The target is the ribosomal processing cysteine protease Prp from Eubacteriales: MTKVVFRRDAEGMVSSVDILGHAGYADEGEDIVCAAITSAVQLAHIMLNDMMGLVFDTVVEQEGAHIAMDFSDDVREAAQNVLEALQMHYREMQENYPEFIQVTEV

The starting binder is a nanobody, numbered sequentially along its chain: QVQLVESGGGLVQPGGSLRLSCAASGFTLSDAWNYWVRQAPGKGPEWLSHMKKDGSSAKYTDSVKGRFTISRDNAKNTLYLQMNSLKPDDTAVYYCVALTLAEGWKQYWGQGTQVTVSS

Modelled complex:
Amino acid sequence: MTKVVFRRDAEGMVSSVDILGHAGYADEGEDIVCAAITSAVQLAHIMLNDMMGLVFDTVVEQEGAHIAMDFSDDVREAAQNVLEALQMHYREMQENYPEFIQVTEV
Amino acid sequence: QVQLVESGGGLVQPGGSLRLSCAASGFTLSDAWNYWVRQAPGKGPEWLSHMKKDGSSAKYTDSVKGRFTISRDNAKNTLYLQMNSLKPDDTAVYYCVALTLAEGWKQYWGQGTQVTVSS
């Protein structure tokens, strides 16, 4: 089960995204969903980092299967369209694959 | 084996300048996203600057914009950070970071170089 956590600040803007646990799955169906989760966040990173030129914190830990992006106040508003699209996409995946992905908001 | 080795740190007075270097081996810097990240005592990492793979543009966080300049020498496979108008708040360990897609999504960190800005 991959867990995707979106955090919002007091103004309702997404401040961070954490993706945890997907590297531990061995089943074929889990591998396909894990690949889709990773592909989506890589696309989001290209949009934020390369196309928009935002400077933000990135974590990619292979052994812990941890991918994270953290957006400080100065770039957070500019990142919202991409981050909300990513959340919408992962919620759609959860509806179709509830045993493989769980999306939470805190 | 992928390695990133930072150098050029040291003790400098406020208003001074330093140039940090990051020598990369085991991969080509222009095939990756290149970053400078710093970590001050008791604080989390702060991602300062990155450069596009083709070297055509560079981006900076507001705290260093106008004072720091990222650059790359592809022939030497080396990334640089020119730091001007240094302040005590710039005191940190500075890391070179590369993010690649060539072998899956992988993030590589150097060992870091200490920069201390003190009168």

The site spans a helical face of the target, including Val41, Gln42, His45, Ile46, Asn49 and Asp50, a loop from Gly53 to Phe56, and strand residues Asp57 to Val60 and Ile67. The binder meets it with all three CDRs and part of its framework. Every complex here is modeled, so the binding outcomes are predictions and nothing is measured. Each mutant is made from the incumbent, the best design so far, and compared with it.

Y35K, in CDR1, ranks far lower. The binder's Tyr35 hydrogen-bonds to the target's His45 and Asn49, whereas the lysine mutant finds no reliable binding orientation. A flexible, charged chain is probably a poor substitute for a hydroxyl held in place by a ring.

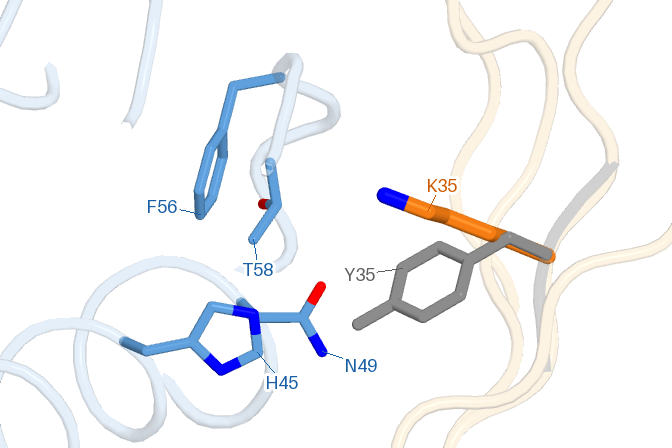
Y35K is laid onto the earlier pose near target His45, Asn49, Phe56 and Thr58, with the old side chain gray, the new one orange and target residues blue. Dashes in these pictures mark polar contacts in a single prediction; a bond that most other predictions lack is treated as absent in the text.

L101R, in CDR3, ranks higher. Leu101 rests against the target's Gln42, while arginine hydrogen-bonds to His45, packs against Ile46 and forms a salt bridge with Asp50. Its long stem and charged tip seem well matched to a helix that offers a hydrophobic side chain near an acid.

Other binder residues adjust. Trp33 shifts its packing from the target's His45 to Asn49, Tyr35 loses its bond to His45, and His50 trades packing on Asn49 for a bond to the Gly53 backbone. This mutant becomes the incumbent.

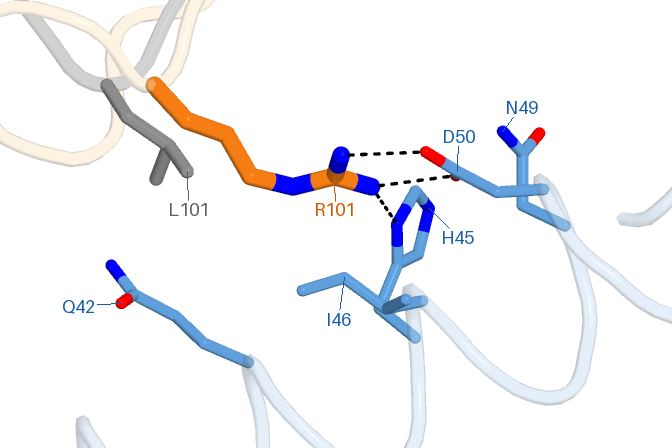
L101R is shown with target Gln42, His45, Ile46, Asn49 and Asp50.

With H50Y, in CDR2, the design ranks far lower. The binder's His50 lies against the target's Gly53 and Val55 and hydrogen-bonds to the backbone of Gly53 and Leu54. Tyrosine leaves the placement of the binder uncertain, perhaps because its longer ring cannot fit so close to the loop.

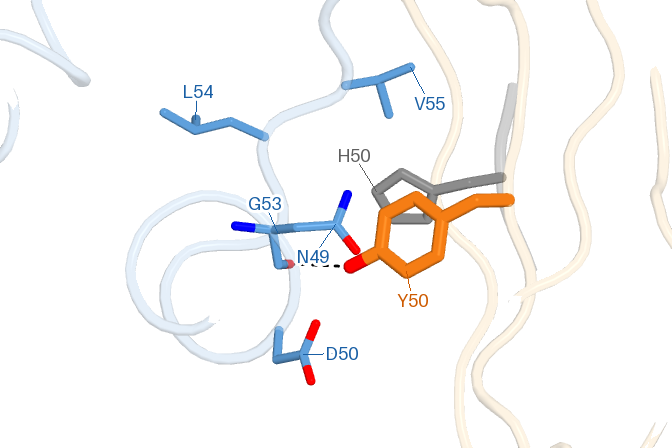
H50Y is shown with target Asn49, Asp50, Gly53, Leu54 and Val55.

H50K also ranks lower, though less severely. Lysine keeps the packing and the bond to the target's Leu54, loses the bond to Gly53, and bonds to both the side chain and backbone of Asn49. These contacts do not explain the drop. Histidine may simply offer a compact fit that neither longer residue matches.

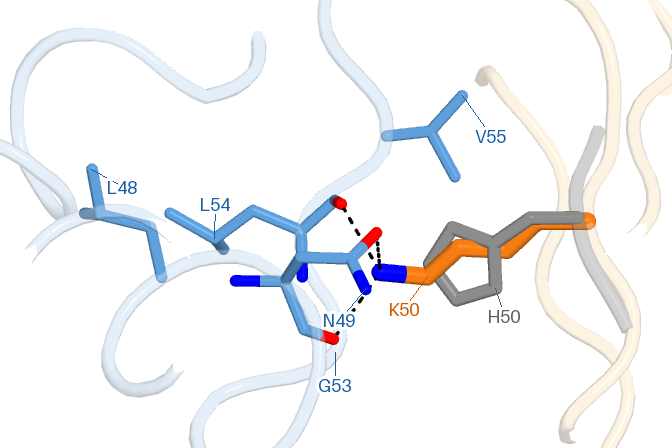
H50K is shown with target Leu48, Asn49, Gly53, Leu54 and Val55.

W105N, in CDR3, ranks far lower. The binder's Trp105 packs against Val41, Gln42 and His45 on the target's helix and Val60 and Ile67 on its strands. With asparagine, no dependable complex emerges. A small polar group presumably cannot cover this largely hydrophobic patch.

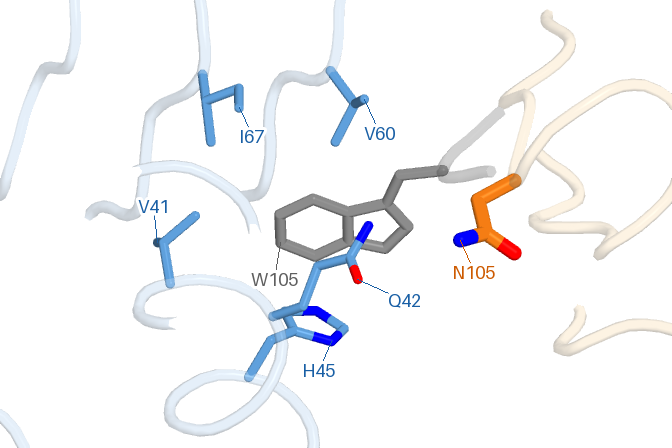
W105N is laid onto the earlier pose near target Val41, Gln42, His45, Val60 and Ile67.

Next door, K106N ranks lower. Lys106 lies against the target's Gln62 in the starting design, but it has no lasting contact in the incumbent, and neither does asparagine. The contacts give no explanation, although an effect on the shape of CDR3 is possible.

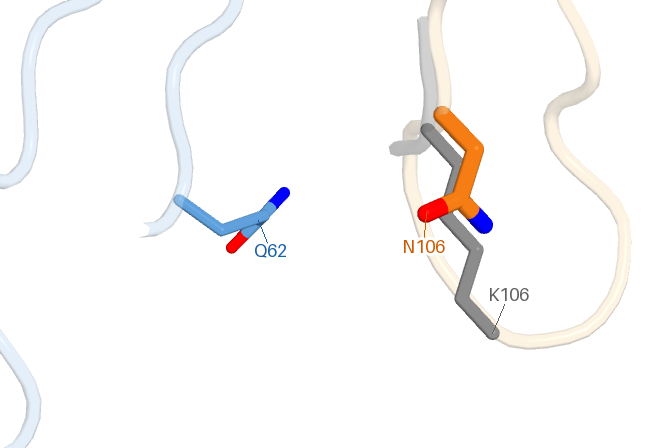
K106N is shown with target Gln62.

The W105L mutant ranks far lower. Leucine is hydrophobic, yet the binder no longer settles convincingly on the target. Hydrophobicity alone appears insufficient without the broad indole ring that spans helix and strands.

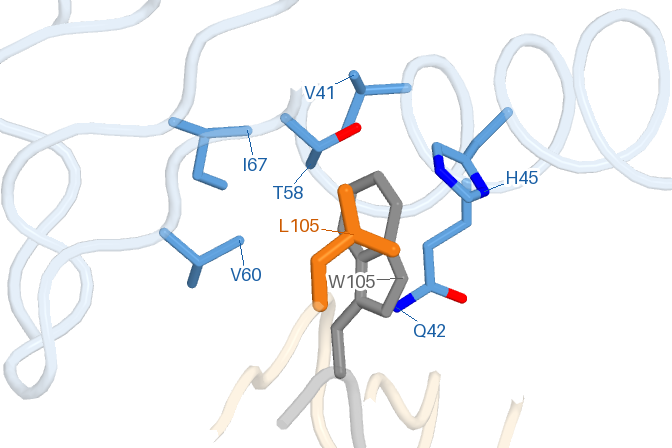
W105L is shown with target Val41, Gln42, His45, Thr58, Val60 and Ile67.

T100E, in CDR3, ranks higher. Neither threonine nor glutamate touches the target consistently. The neighboring Arg101 gains packing against the target's His45, while the binder's Trp47 loses a backbone hydrogen bond to Asp57 and its His50 loses the bond to Gly53. Glutamate may help position the loop, but the contacts leave the cause open. The new incumbent carries L101R/T100E.

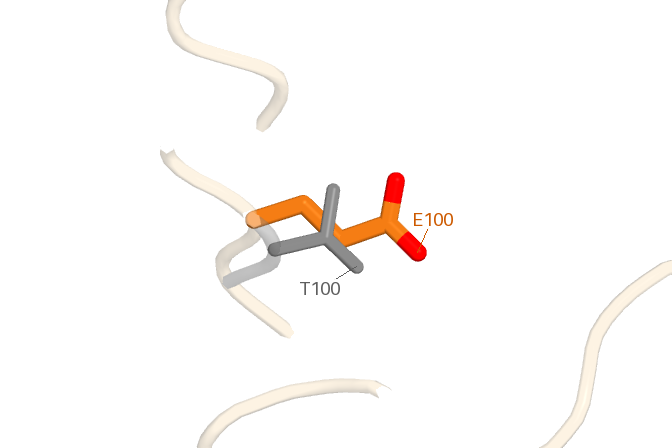
T100E is shown with no target residue close enough to be drawn.

W105I ranks far lower. Tryptophan's packing from the target's Val41 across to Ile67 gives way to a complex with no trustworthy arrangement. Isoleucine branches differently from leucine but likely has the same shortcoming of too little surface.

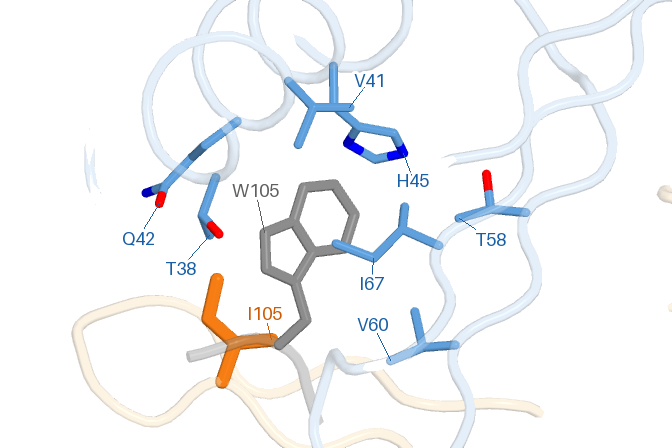
W105I is laid onto the earlier pose near target Thr38, Val41, Gln42, His45, Thr58, Val60 and Ile67.

Back in CDR1, Y35N ranks far lower. In this incumbent, Tyr35 hydrogen-bonds to the target's Asn49, and the replacement holds no stable contact. Asparagine can form hydrogen bonds, but it is probably too short to reach this partner.

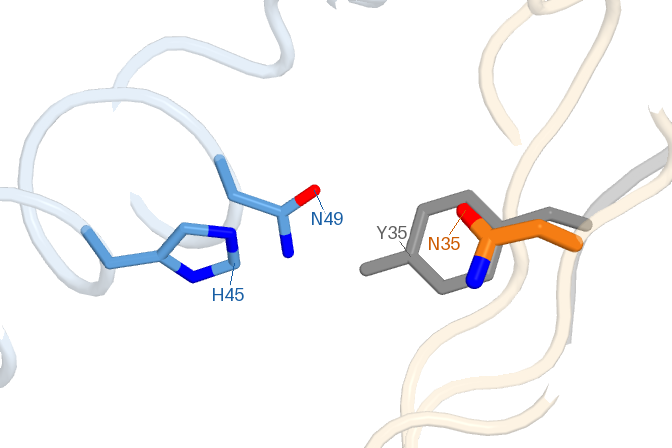
Y35N is shown with target His45 and Asn49.

Made again with Glu100 present, W105L ranks far lower. Trp105 still covers the same target patch in the incumbent, and the leucine mutant again lacks a credible docking position. The change at position 100 does not compensate for the missing ring.

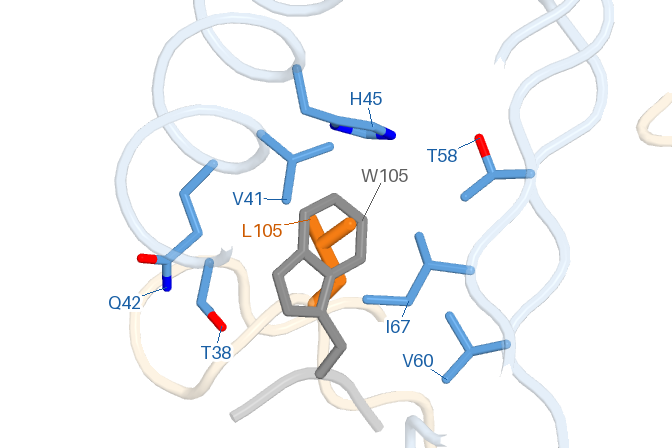
W105L is shown with target Thr38, Val41, Gln42, His45, Thr58, Val60 and Ile67.

Y35R ranks far lower. Tyrosine's bond to the target's Asn49 is given up, and the binder cannot be placed with confidence. Arginine has ample length, so reach alone seems not to be enough. The ring's shape and lack of charge may both matter.

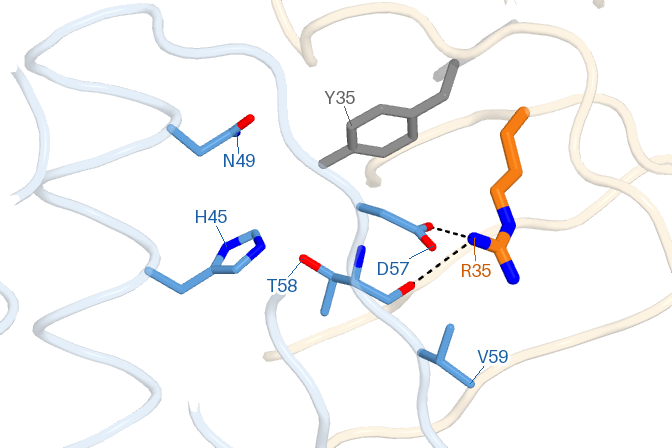
Y35R is shown with target His45, Asn49, Asp57, Thr58 and Val59.

W33L, in CDR1, ranks higher. Trp33 packs against the target's Asn49 and Asp50 and hydrogen-bonds to Asp50, whereas leucine only grazes these residues and His45. Meanwhile the binder's His50 gains packing and a hydrogen bond with Asn49, and its Lys52 gains a bond to the Asp50 backbone.

Removing the bulky ring plausibly lets CDR2 settle against the end of the helix. A residue with good contacts of its own can still hinder its neighbors. The incumbent now carries L101R/T100E/W33L.

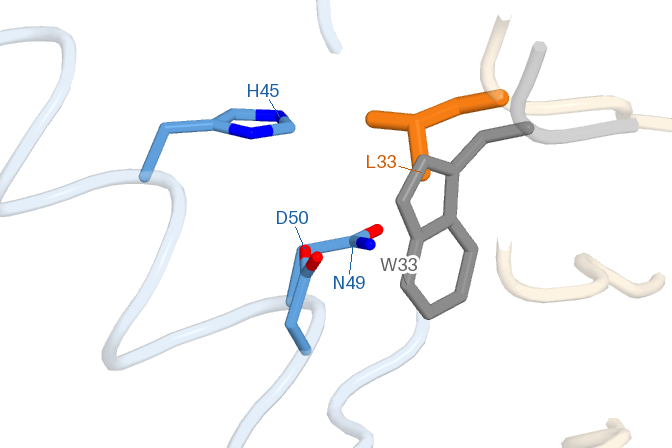
W33L is shown with target His45, Asn49 and Asp50.

On this background, W105L again ranks far lower. The incumbent's Trp105 keeps its packing and now also makes a backbone-to-backbone hydrogen bond with the target's Gly64. Leucine could in principle make that bond too, yet it yields no well-defined complex, which points again to the side chain.

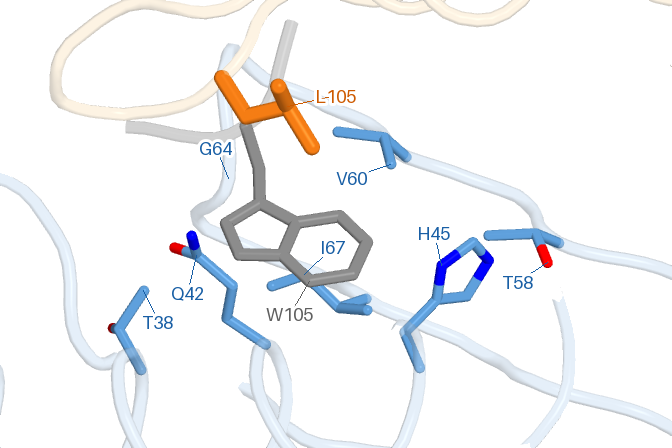
W105L is laid onto the earlier pose near target Thr38, Gln42, His45, Thr58, Val60, Gly64 and Ile67.

L99T, in CDR3, ranks far lower. Leu99 only brushes the target's His45, Thr58 and Val60. Threonine has no persistent contact, and the binder's Lys52 loses its bond to the Asp50 backbone. The drop is larger than such light contacts would suggest, so leucine may also fill space or support the loop.

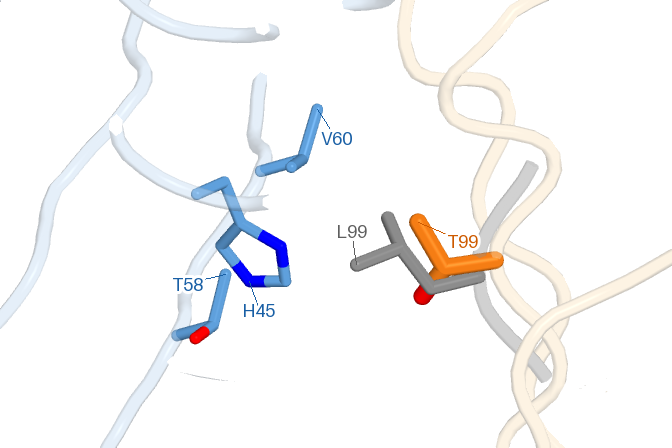
L99T is shown with target His45, Thr58 and Val60.

Y35D ranks far lower. Aspartate loses tyrosine's bond to the target's Asn49 and forms no regular contact in its place. The binder's His50 also loses its bonds to Asn49 and the Leu54 backbone, which suggests that Tyr35 helps organize the neighboring polar contacts.

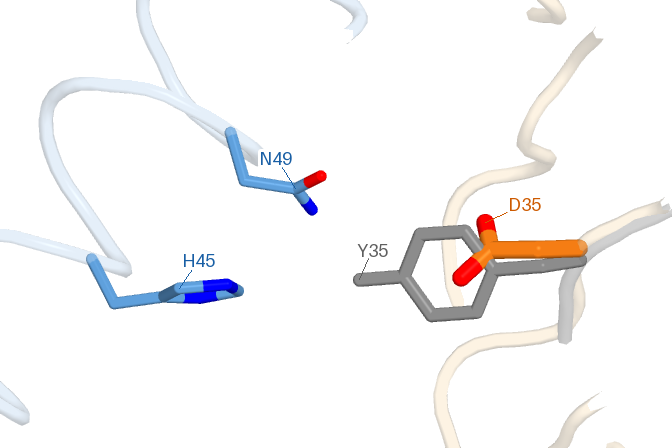
Y35D is shown with target His45 and Asn49.

The best design is therefore W33L/T100E/L101R, which ranks far higher than the start and has a moderately confident predicted interface: QVQLVESGGGLVQPGGSLRLSCAASGFTLSDALNYWVRQAPGKGPEWLSHMKKDGSSAKYTDSVKGRFTISRDNAKNTLYLQMNSLKPDDTAVYYCVALERAEGWKQYWGQGTQVTVSS

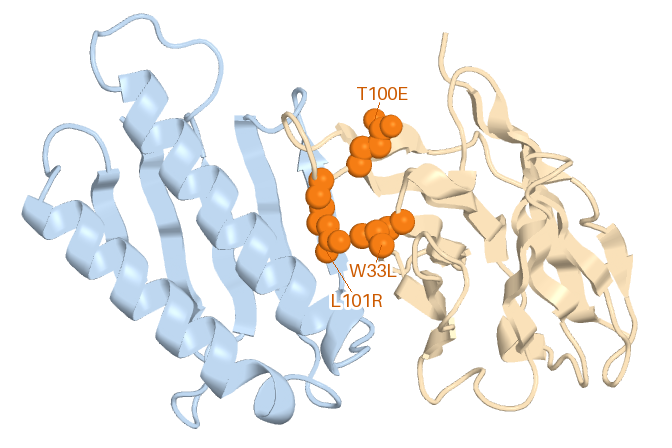
The whole final complex is shown with the target pale blue, the binder pale orange and the side chains that differ from the start as orange spheres.

Against this target, the predictions favor a broad aromatic side chain at binder position 105, covering the patch formed by Val41, Gln42, His45, Val60 and Ile67. Tryptophan far outranks the smaller polar and aliphatic residues tried. They favor arginine at 101, lying along the helix and pairing with the target's Asp50. Around the target's Asn49 and the following loop, they favor tyrosine at 35 and histidine at 50, and a leucine at 33 that appears to leave room for CDR2.

Leu99, Glu100 and Lys106 are each preferred to the one alternative tested, despite little or no direct contact. The binder's Trp47 and Gln107 also line the target's Phe56 to Val60 stretch, but neither is varied, so their importance is untested. The changes to avoid, by these predictions, are shrinking Trp105, exchanging Tyr35 for a charged or short polar residue, lengthening the side chain at 50, and putting threonine at 99 or asparagine at 106.